The target was UPF0145 protein PERMA_0324 from Persephonella marina.

Target sequence: MIITTTDFIEGKKIRDYKGVVSKEAVIGVNIIRDVFAKVRDIVGGRSAAYEKELTNARNQILEELKEEARNLGANAVIGINFSYEMYQSMLLVSVWGTAVVVE

Starting nanobody, numbered sequentially along its chain: QVQLVESGGGLVQPGGSLRLSCAASGFTFLSDILIIMGWFRQAPGQGLEAVAAILRQADLAYYADSVKGRFTISRDNSKNTLYLQMNSLRAEDTAVYYCAAVEINLLDSDGLEDYWGQGTLVTVSS

A model of the two together, with the target as the first chain:
Amino acid sequence: MIITTTDFIEGKKIRDYKGVVSKEAVIGVNIIRDVFAKVRDIVGGRSAAYEKELTNARNQILEELKEEARNLGANAVIGINFSYEMYQSMLLVSVWGTAVVVE
Amino acid sequence: QVQLVESGGGLVQPGGSLRLSCAASGFTFLSDILIIMGWFRQAPGQGLEAVAAILRQADLAYYADSVKGRFTISRDNSKNTLYLQMNSLRAEDTAVYYCAAVEINLLDSDGLEDYWGQGTLVTVSS
Repeated sequence: MIITTTDFIEGKKIRDYKGVVSKEAVIGVNIIRDVFAKVRDIVGGRSAAYEKELTNARNQILEELKEEARNLGANAVIGINFSYEMYQSMLLVSVWGTAVVVE
Repeated sequence: QVQLVESGGGLVQPGGSLRLSCAASGFTFLSDILIIMGWFRQAPGQGLEAVAAILRQADLAYYADSVKGRFTISRDNSKNTLYLQMNSLRAEDTAVYYCAAVEINLLDSDGLEDYWGQGTLVTVSS
């Protein structure tokens, strides 16, 4: 399933709008410490290994979003947006987008 | 290109205060890019130590145990500027302080970029 922040997918037509999908994850305060502290060990400016808790929460939230879109009969999610808020000394990450059928 | 420029370092007596600033430019602010900004320091003959960090998108901050209660990190997003207020300074706080930023792309599992300033010297001495 294609997910994108754009309002369309290049070379495809939107055939149907299935609705809004959204998911949330709560991430511990240690994310800042662990990601930031490891930056000193990064070589070449790109790293495959950011904090495990962040990676797990990201993967869970995105897979749940795609499953919600599939349950609506969509094959793509467009207009993906993230928001970040404090929640009881933790980070609340929300993702939402528009489930669509493209061809 | 992202650039970070520190200022506000200098010589200060023990128990004194100093405020560091980090002017940032060149960021592309997208909702799928999580940004952590903060400070590292390096004392003579030592490795880099993470001092404090804060998210751009939320008031969630981290402090090293050695500076908790004495240092306060803050930001002004309208000016793209990061601050470190250092109070009750001690000789062991003597170091070069580096502003650093991390961009984390939440849509790309390999999407982490880091940026560093040139450093500003803080000397705490009587």

All structures and effects on binding described here come from computation rather than experiment.

## Trial 1: L55→M

The starting design served as the first reference. Its L55, in CDR2, lay against target residues I32, in a helix, and L91, in a strand. The substitution L55→M was predicted to weaken binding, and leucine was retained. Methionine reached the same partners, so the contacts did not explain the loss, though a longer, more flexible chain may have been harder to accommodate.

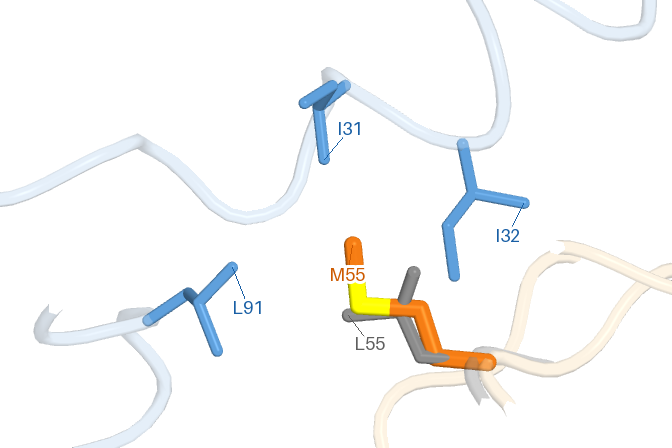
L55→M beside target I31, I32 and L91, with the old side chain in gray, the new one in orange and target residues in blue. Only one of the repeated predictions is pictured each time, with dashes for its possible hydrogen bonds; the description keeps to bonds found in a majority of the models.

## Trial 2: S31→L

In CDR1, S31 rested on target F82 and formed hydrogen bonds to N81 and the F82 backbone, while its own backbone bonded to Y84 of the same strand. Predicted binding was weaker with S31→L, which was set aside.

Leucine preserved the packing and the backbone bond to Y84, and binder G111 gained a backbone hydrogen bond to target R58. The bonds made by the serine hydroxyl disappeared, which probably accounted for the penalty.

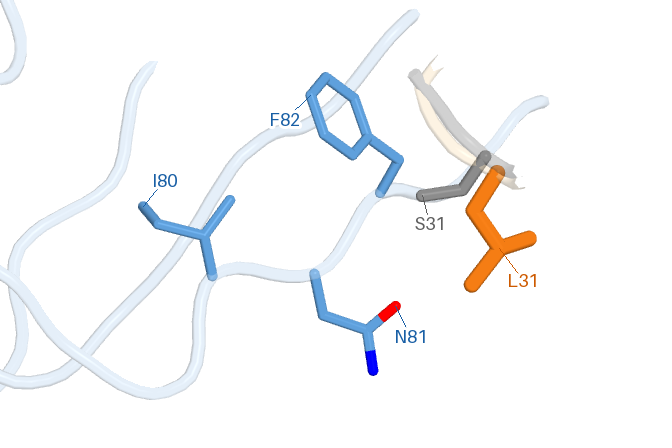
S31→L with target I80, N81 and F82.

## Trial 3: D32→E

The next CDR1 residue, D32, also touched target F82. D32→E was predicted to improve binding, and this variant became the reference. Glutamate carried the same charge and acquired no new partner. Its extra methylene may have fitted the aromatic ring better or held the carboxylate farther from it, but the contacts alone did not establish a reason.

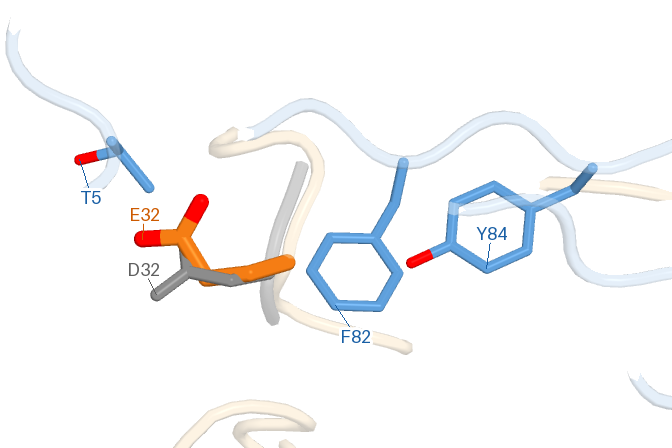
D32→E near target T5, F82 and Y84.

## Trial 4: L112→V

L112 of CDR3 only grazed target V35 and I42. Shortening it by L112→V was predicted to be roughly neutral, and the reference was unchanged. Valine made a similarly faint contact, now with target Y50, suggesting that neither side chain contributed much to the interface.

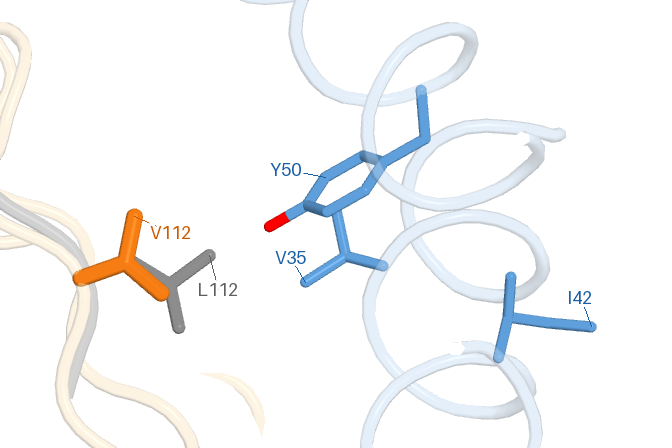
L112→V with target V35, I42 and Y50.

## Trial 5: D114→N

D114, also in CDR3, lay against the nonpolar target residues V39 and I42. D114→N, which removed the charge with little change in size, was predicted to be beneficial and joined E32 in the new reference.

Asparagine touched only V39. The contact of binder A50 with target A37 also lapsed, as did a backbone hydrogen bond from binder D108 to target R58, so the gain was not explained by added contacts. A neutral amide may simply have cost less than a carboxylate to withdraw from water beside a hydrophobic surface.

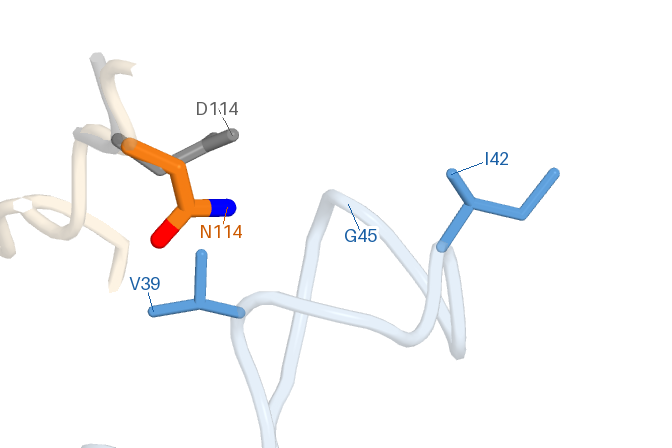
D114→N beside target V39, I42 and G45.

## Trial 6: L106→I

The side chain of CDR3 residue L106 met target F82 and Y84, and its backbone formed a hydrogen bond to target R58. The isomeric substitution L106→I was predicted to impair binding and was not kept.

Isoleucine maintained these interactions and also packed against R58. Elsewhere, binder L60 reached target L91, while binder I104 parted from target V35. Branching nearer the backbone may have disturbed the fit of the loop, although the contacts gave no clear answer.

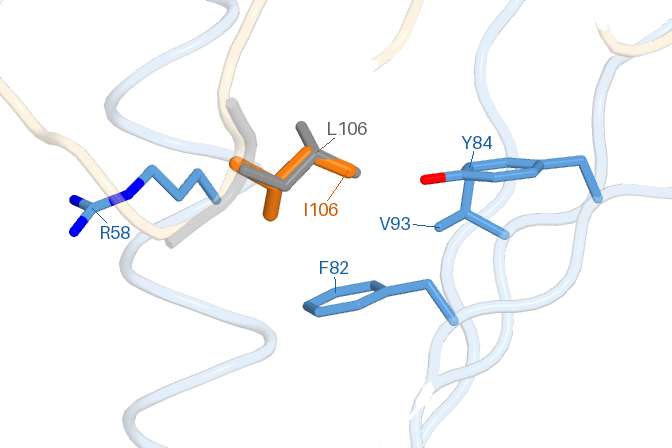
L106→I among target R58, F82, Y84 and V93.

## Trial 7: E32→D

E32→D restored the starting residue at a CDR1 position where glutamate contacted target F82. The reversal was predicted to be deleterious, so E32 remained. Aspartate still touched F82, again leaving the cause unresolved. The result agreed with trial 3 and indicated that the preference for the longer side chain persisted with N114 in the binder.

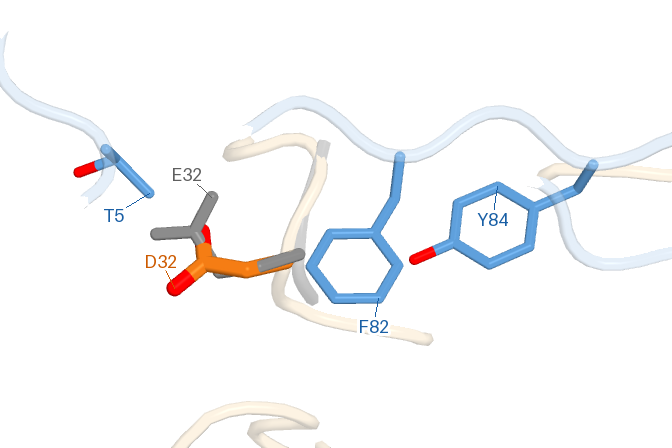
E32→D near target T5, F82 and Y84.

## Trial 8: S31→G

In the current reference, binder S31 lay against target F82, hydrogen-bonded to its backbone, and made a main-chain bond to target Y84. Removing the side chain by S31→G was predicted to weaken binding, and serine stayed.

Glycine retained only the bond to Y84. Binder D108 and W116 gained hydrogen bonds to target R58 and I42, respectively, while binder L107 lost target I80. The missing hydroxyl and packing were the likely causes, perhaps compounded by greater flexibility in CDR1.

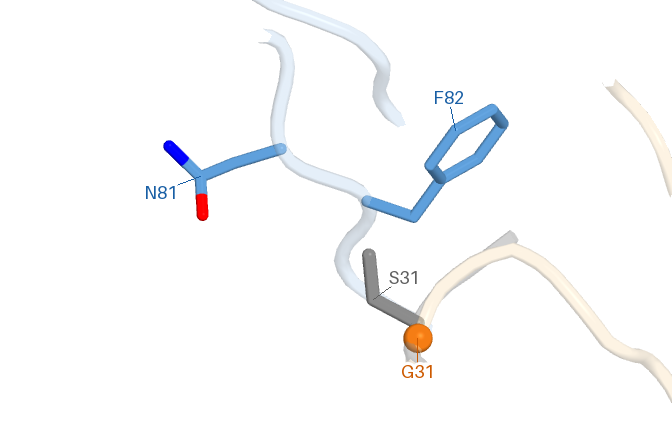
S31→G beside target N81 and F82.

## Trial 9: L106→E

L106→E placed a charge in CDR3 where leucine had covered target F82 and Y84 and bonded through its backbone to target R58. Predicted binding was much weaker, and the substitution was discarded.

Glutamate formed a salt bridge with R58 and still touched F82, but gave up Y84 and the backbone bond. Binder I104, N105 and D108 also engaged R58, whereas I104 lost target V35 and L54, and binder L107 lost target I80. The new ion pair apparently could not repay the hydrophobic packing lost along the loop.

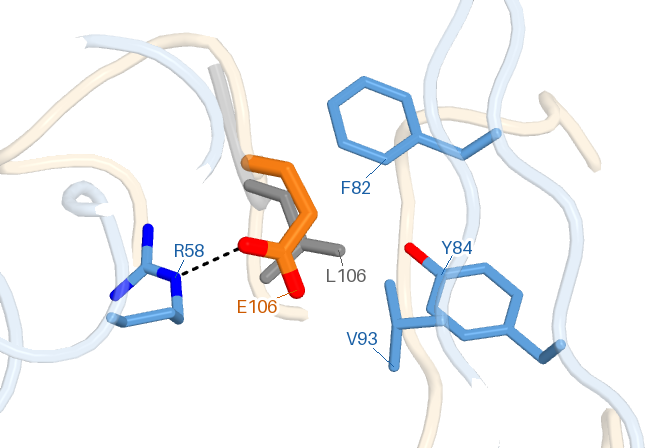
L106→E among target R58, F82, Y84 and V93.

## Trial 10: L60→K

L60 of CDR2 occupied a nonpolar patch formed by target V29, I32, M86 and M90. L60→K was predicted to impair binding, leaving the reference as it was. Lysine held on to all but M90, and binder L107 lost contact with target I80. The lysine methylenes could partly stand in for leucine, but its charged tip was probably ill suited to these surroundings.

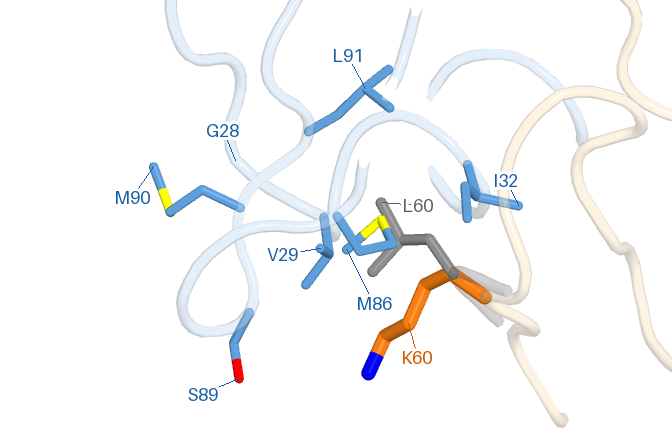
L60→K at the target patch that includes V29, I32, M86 and M90.

## Trial 11: L60→D

L60→D presented a shorter, negatively charged side chain to the same target residues, V29, I32, M86 and M90. It too was predicted to be deleterious and was dropped.

Aspartate reached only I32 and M86, although binder A50 regained target A37, and binder D108 and S109 made backbone hydrogen bonds to target R58. Since charges of either sign were disfavored, the position seemed to call for a nonpolar residue.

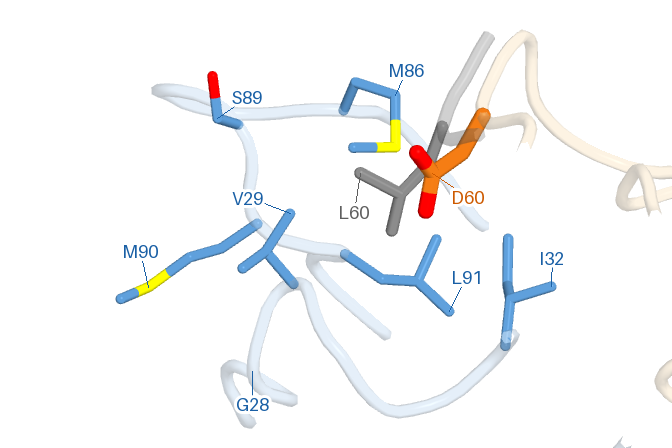
L60→D with target residues including V29, I32, M86 and M90.

## Trial 12: S31→L

S31→L was tried again, now in a binder carrying E32 and N114, where serine touched target F82 and made hydrogen bonds with F82 and Y84. This time it was predicted to weaken binding greatly, and the reference stood.

Leucine again kept the packing and the main-chain bond to Y84 but could not bond to the F82 backbone. Binder D108 gained a backbone bond to target R58, while binder L107 separated from target L62. That additional loss may have contributed to the larger penalty in this background.

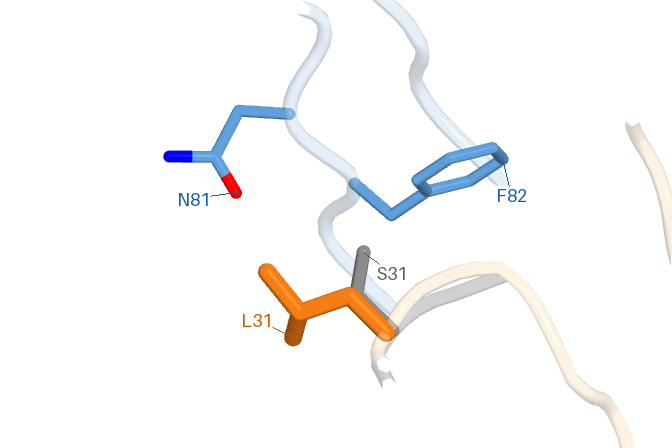
S31→L beside target N81 and F82.

## Trial 13: L60→F

L60→F put an aromatic ring in place of the CDR2 leucine that contacted target V29, I32, M86 and M90. Predicted binding was essentially unchanged, and leucine was kept.

Phenylalanine touched V29, I32 and M86. Binder A50 regained target A37, while binder I104 and L107 lost target V35 and I80, respectively. Lysine had reached the same partners as phenylalanine yet fared worse, which suggested that nonpolar character mattered more here than exact shape or contact with M90.

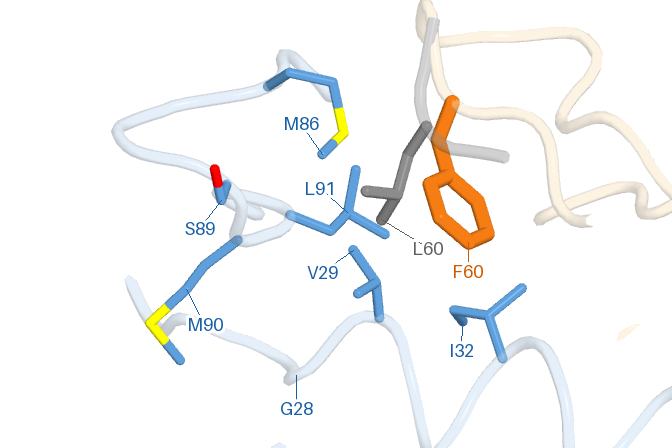
L60→F with target residues including V29, I32, M86 and M90.

## Trial 14: I104→K

In CDR3, I104 lay against V35 and L54, both in target helices. I104→K was predicted to be strongly deleterious and was rejected. The variant could not be placed reliably on the target, so its contacts were unknown. A plausible explanation was the cost of bringing a charge into a hydrophobic site, possibly worsened by the nearby positive charge of target R58.

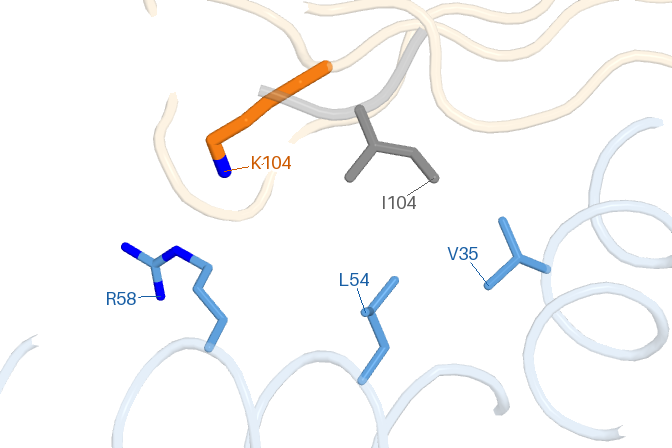
I104→K, superimposed on the pose of the reference, with target V35, L54 and R58.

## Trial 15: S31→V

S31→V introduced a small, branched hydrocarbon where the CDR1 serine had engaged target F82 and Y84. Binding was predicted to be weaker, and S31 was retained.

Valine kept the F82 packing and the main-chain bond to Y84, and binder N105 and D108 gained backbone bonds to target R58. Like glycine and leucine, however, it lacked the hydrogen bond to the F82 backbone. A penalty shared by residues of such different sizes pointed to the hydroxyl as the important feature.

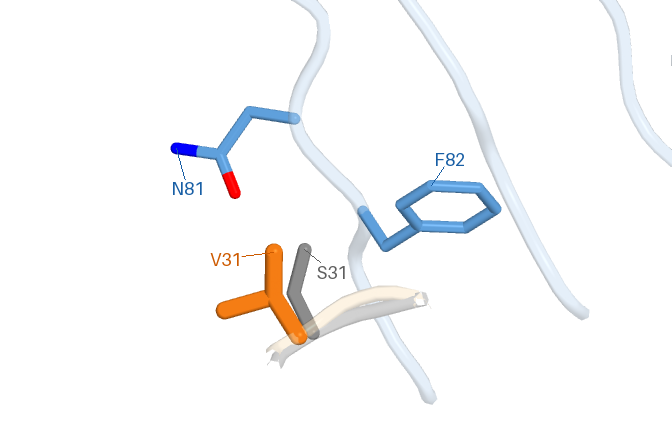
S31→V beside target N81 and F82.

## Trial 16: D108→S

D108 of CDR3 made only marginal contact with target R58 in the reference. D108→S was predicted to impair binding severely, so aspartate stayed. Serine had no persistent partner on the target, and so small a change in contacts did not explain so large an effect. The carboxylate may have supported the conformation of the loop or attracted R58 at a distance.

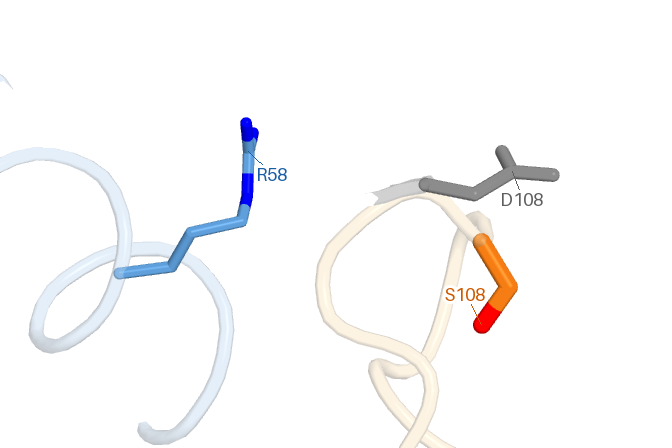
D108→S near target R58.

## Trial 17: L55→V

L55→V shortened the CDR2 side chain that rested on target I32 and L91. The substitution was predicted to strengthen binding and was carried forward.

Valine kept both partners, while binder A58 gained contact with target E85 and binder L60 with target L91. Taken with the methionine result, this suggested that a compact side chain let the rest of CDR2 settle closer to the target's strands.

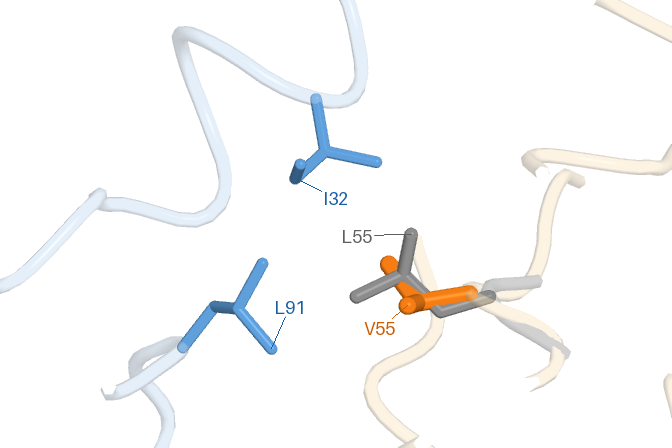
L55→V beside target I32 and L91.

## The resulting design

The best design combined D32→E, L55→V and D114→N. Its predicted binding was much stronger than that of the starting nanobody, and its interface was modelled with confidence.

Final sequence: QVQLVESGGGLVQPGGSLRLSCAASGFTFLSEILIIMGWFRQAPGQGLEAVAAIVRQADLAYYADSVKGRFTISRDNSKNTLYLQMNSLRAEDTAVYYCAAVEINLLDSDGLENYWGQGTLVTVSS

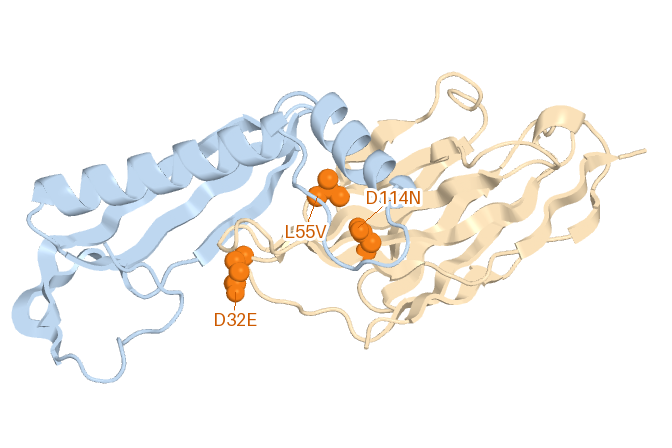
The final complex, with the target in pale blue, the binder in pale orange and the substituted side chains E32, V55 and N114 as orange spheres.

## What the target favored

The predictions favored a broad hydrophobic interface with well-placed polar groups. Binder I36, F40, A50, A53, A100, V102 and W116 covered the target's helical surface from I32 to R40, although none of these positions was varied. In CDR3, the preferred residues were nonpolar I104 against target Y50 and L54, and leucine at 106 against target F82 and Y84. In CDR2, compact valine was favored at 55, while 60 accepted either leucine or phenylalanine. Binder position 112 tolerated leucine and valine about equally.

Among the binder's polar residues, the predictions favored serine at 31 to bond with the target F82 backbone, glutamate over aspartate at 32, neutral asparagine over aspartate at 114, and aspartate at 108 despite its sparse contacts. They argued against removing the S31 hydroxyl, placing methionine at 55 or isoleucine at 106, and introducing charge at 60, 104 or 106, even where a salt bridge could form.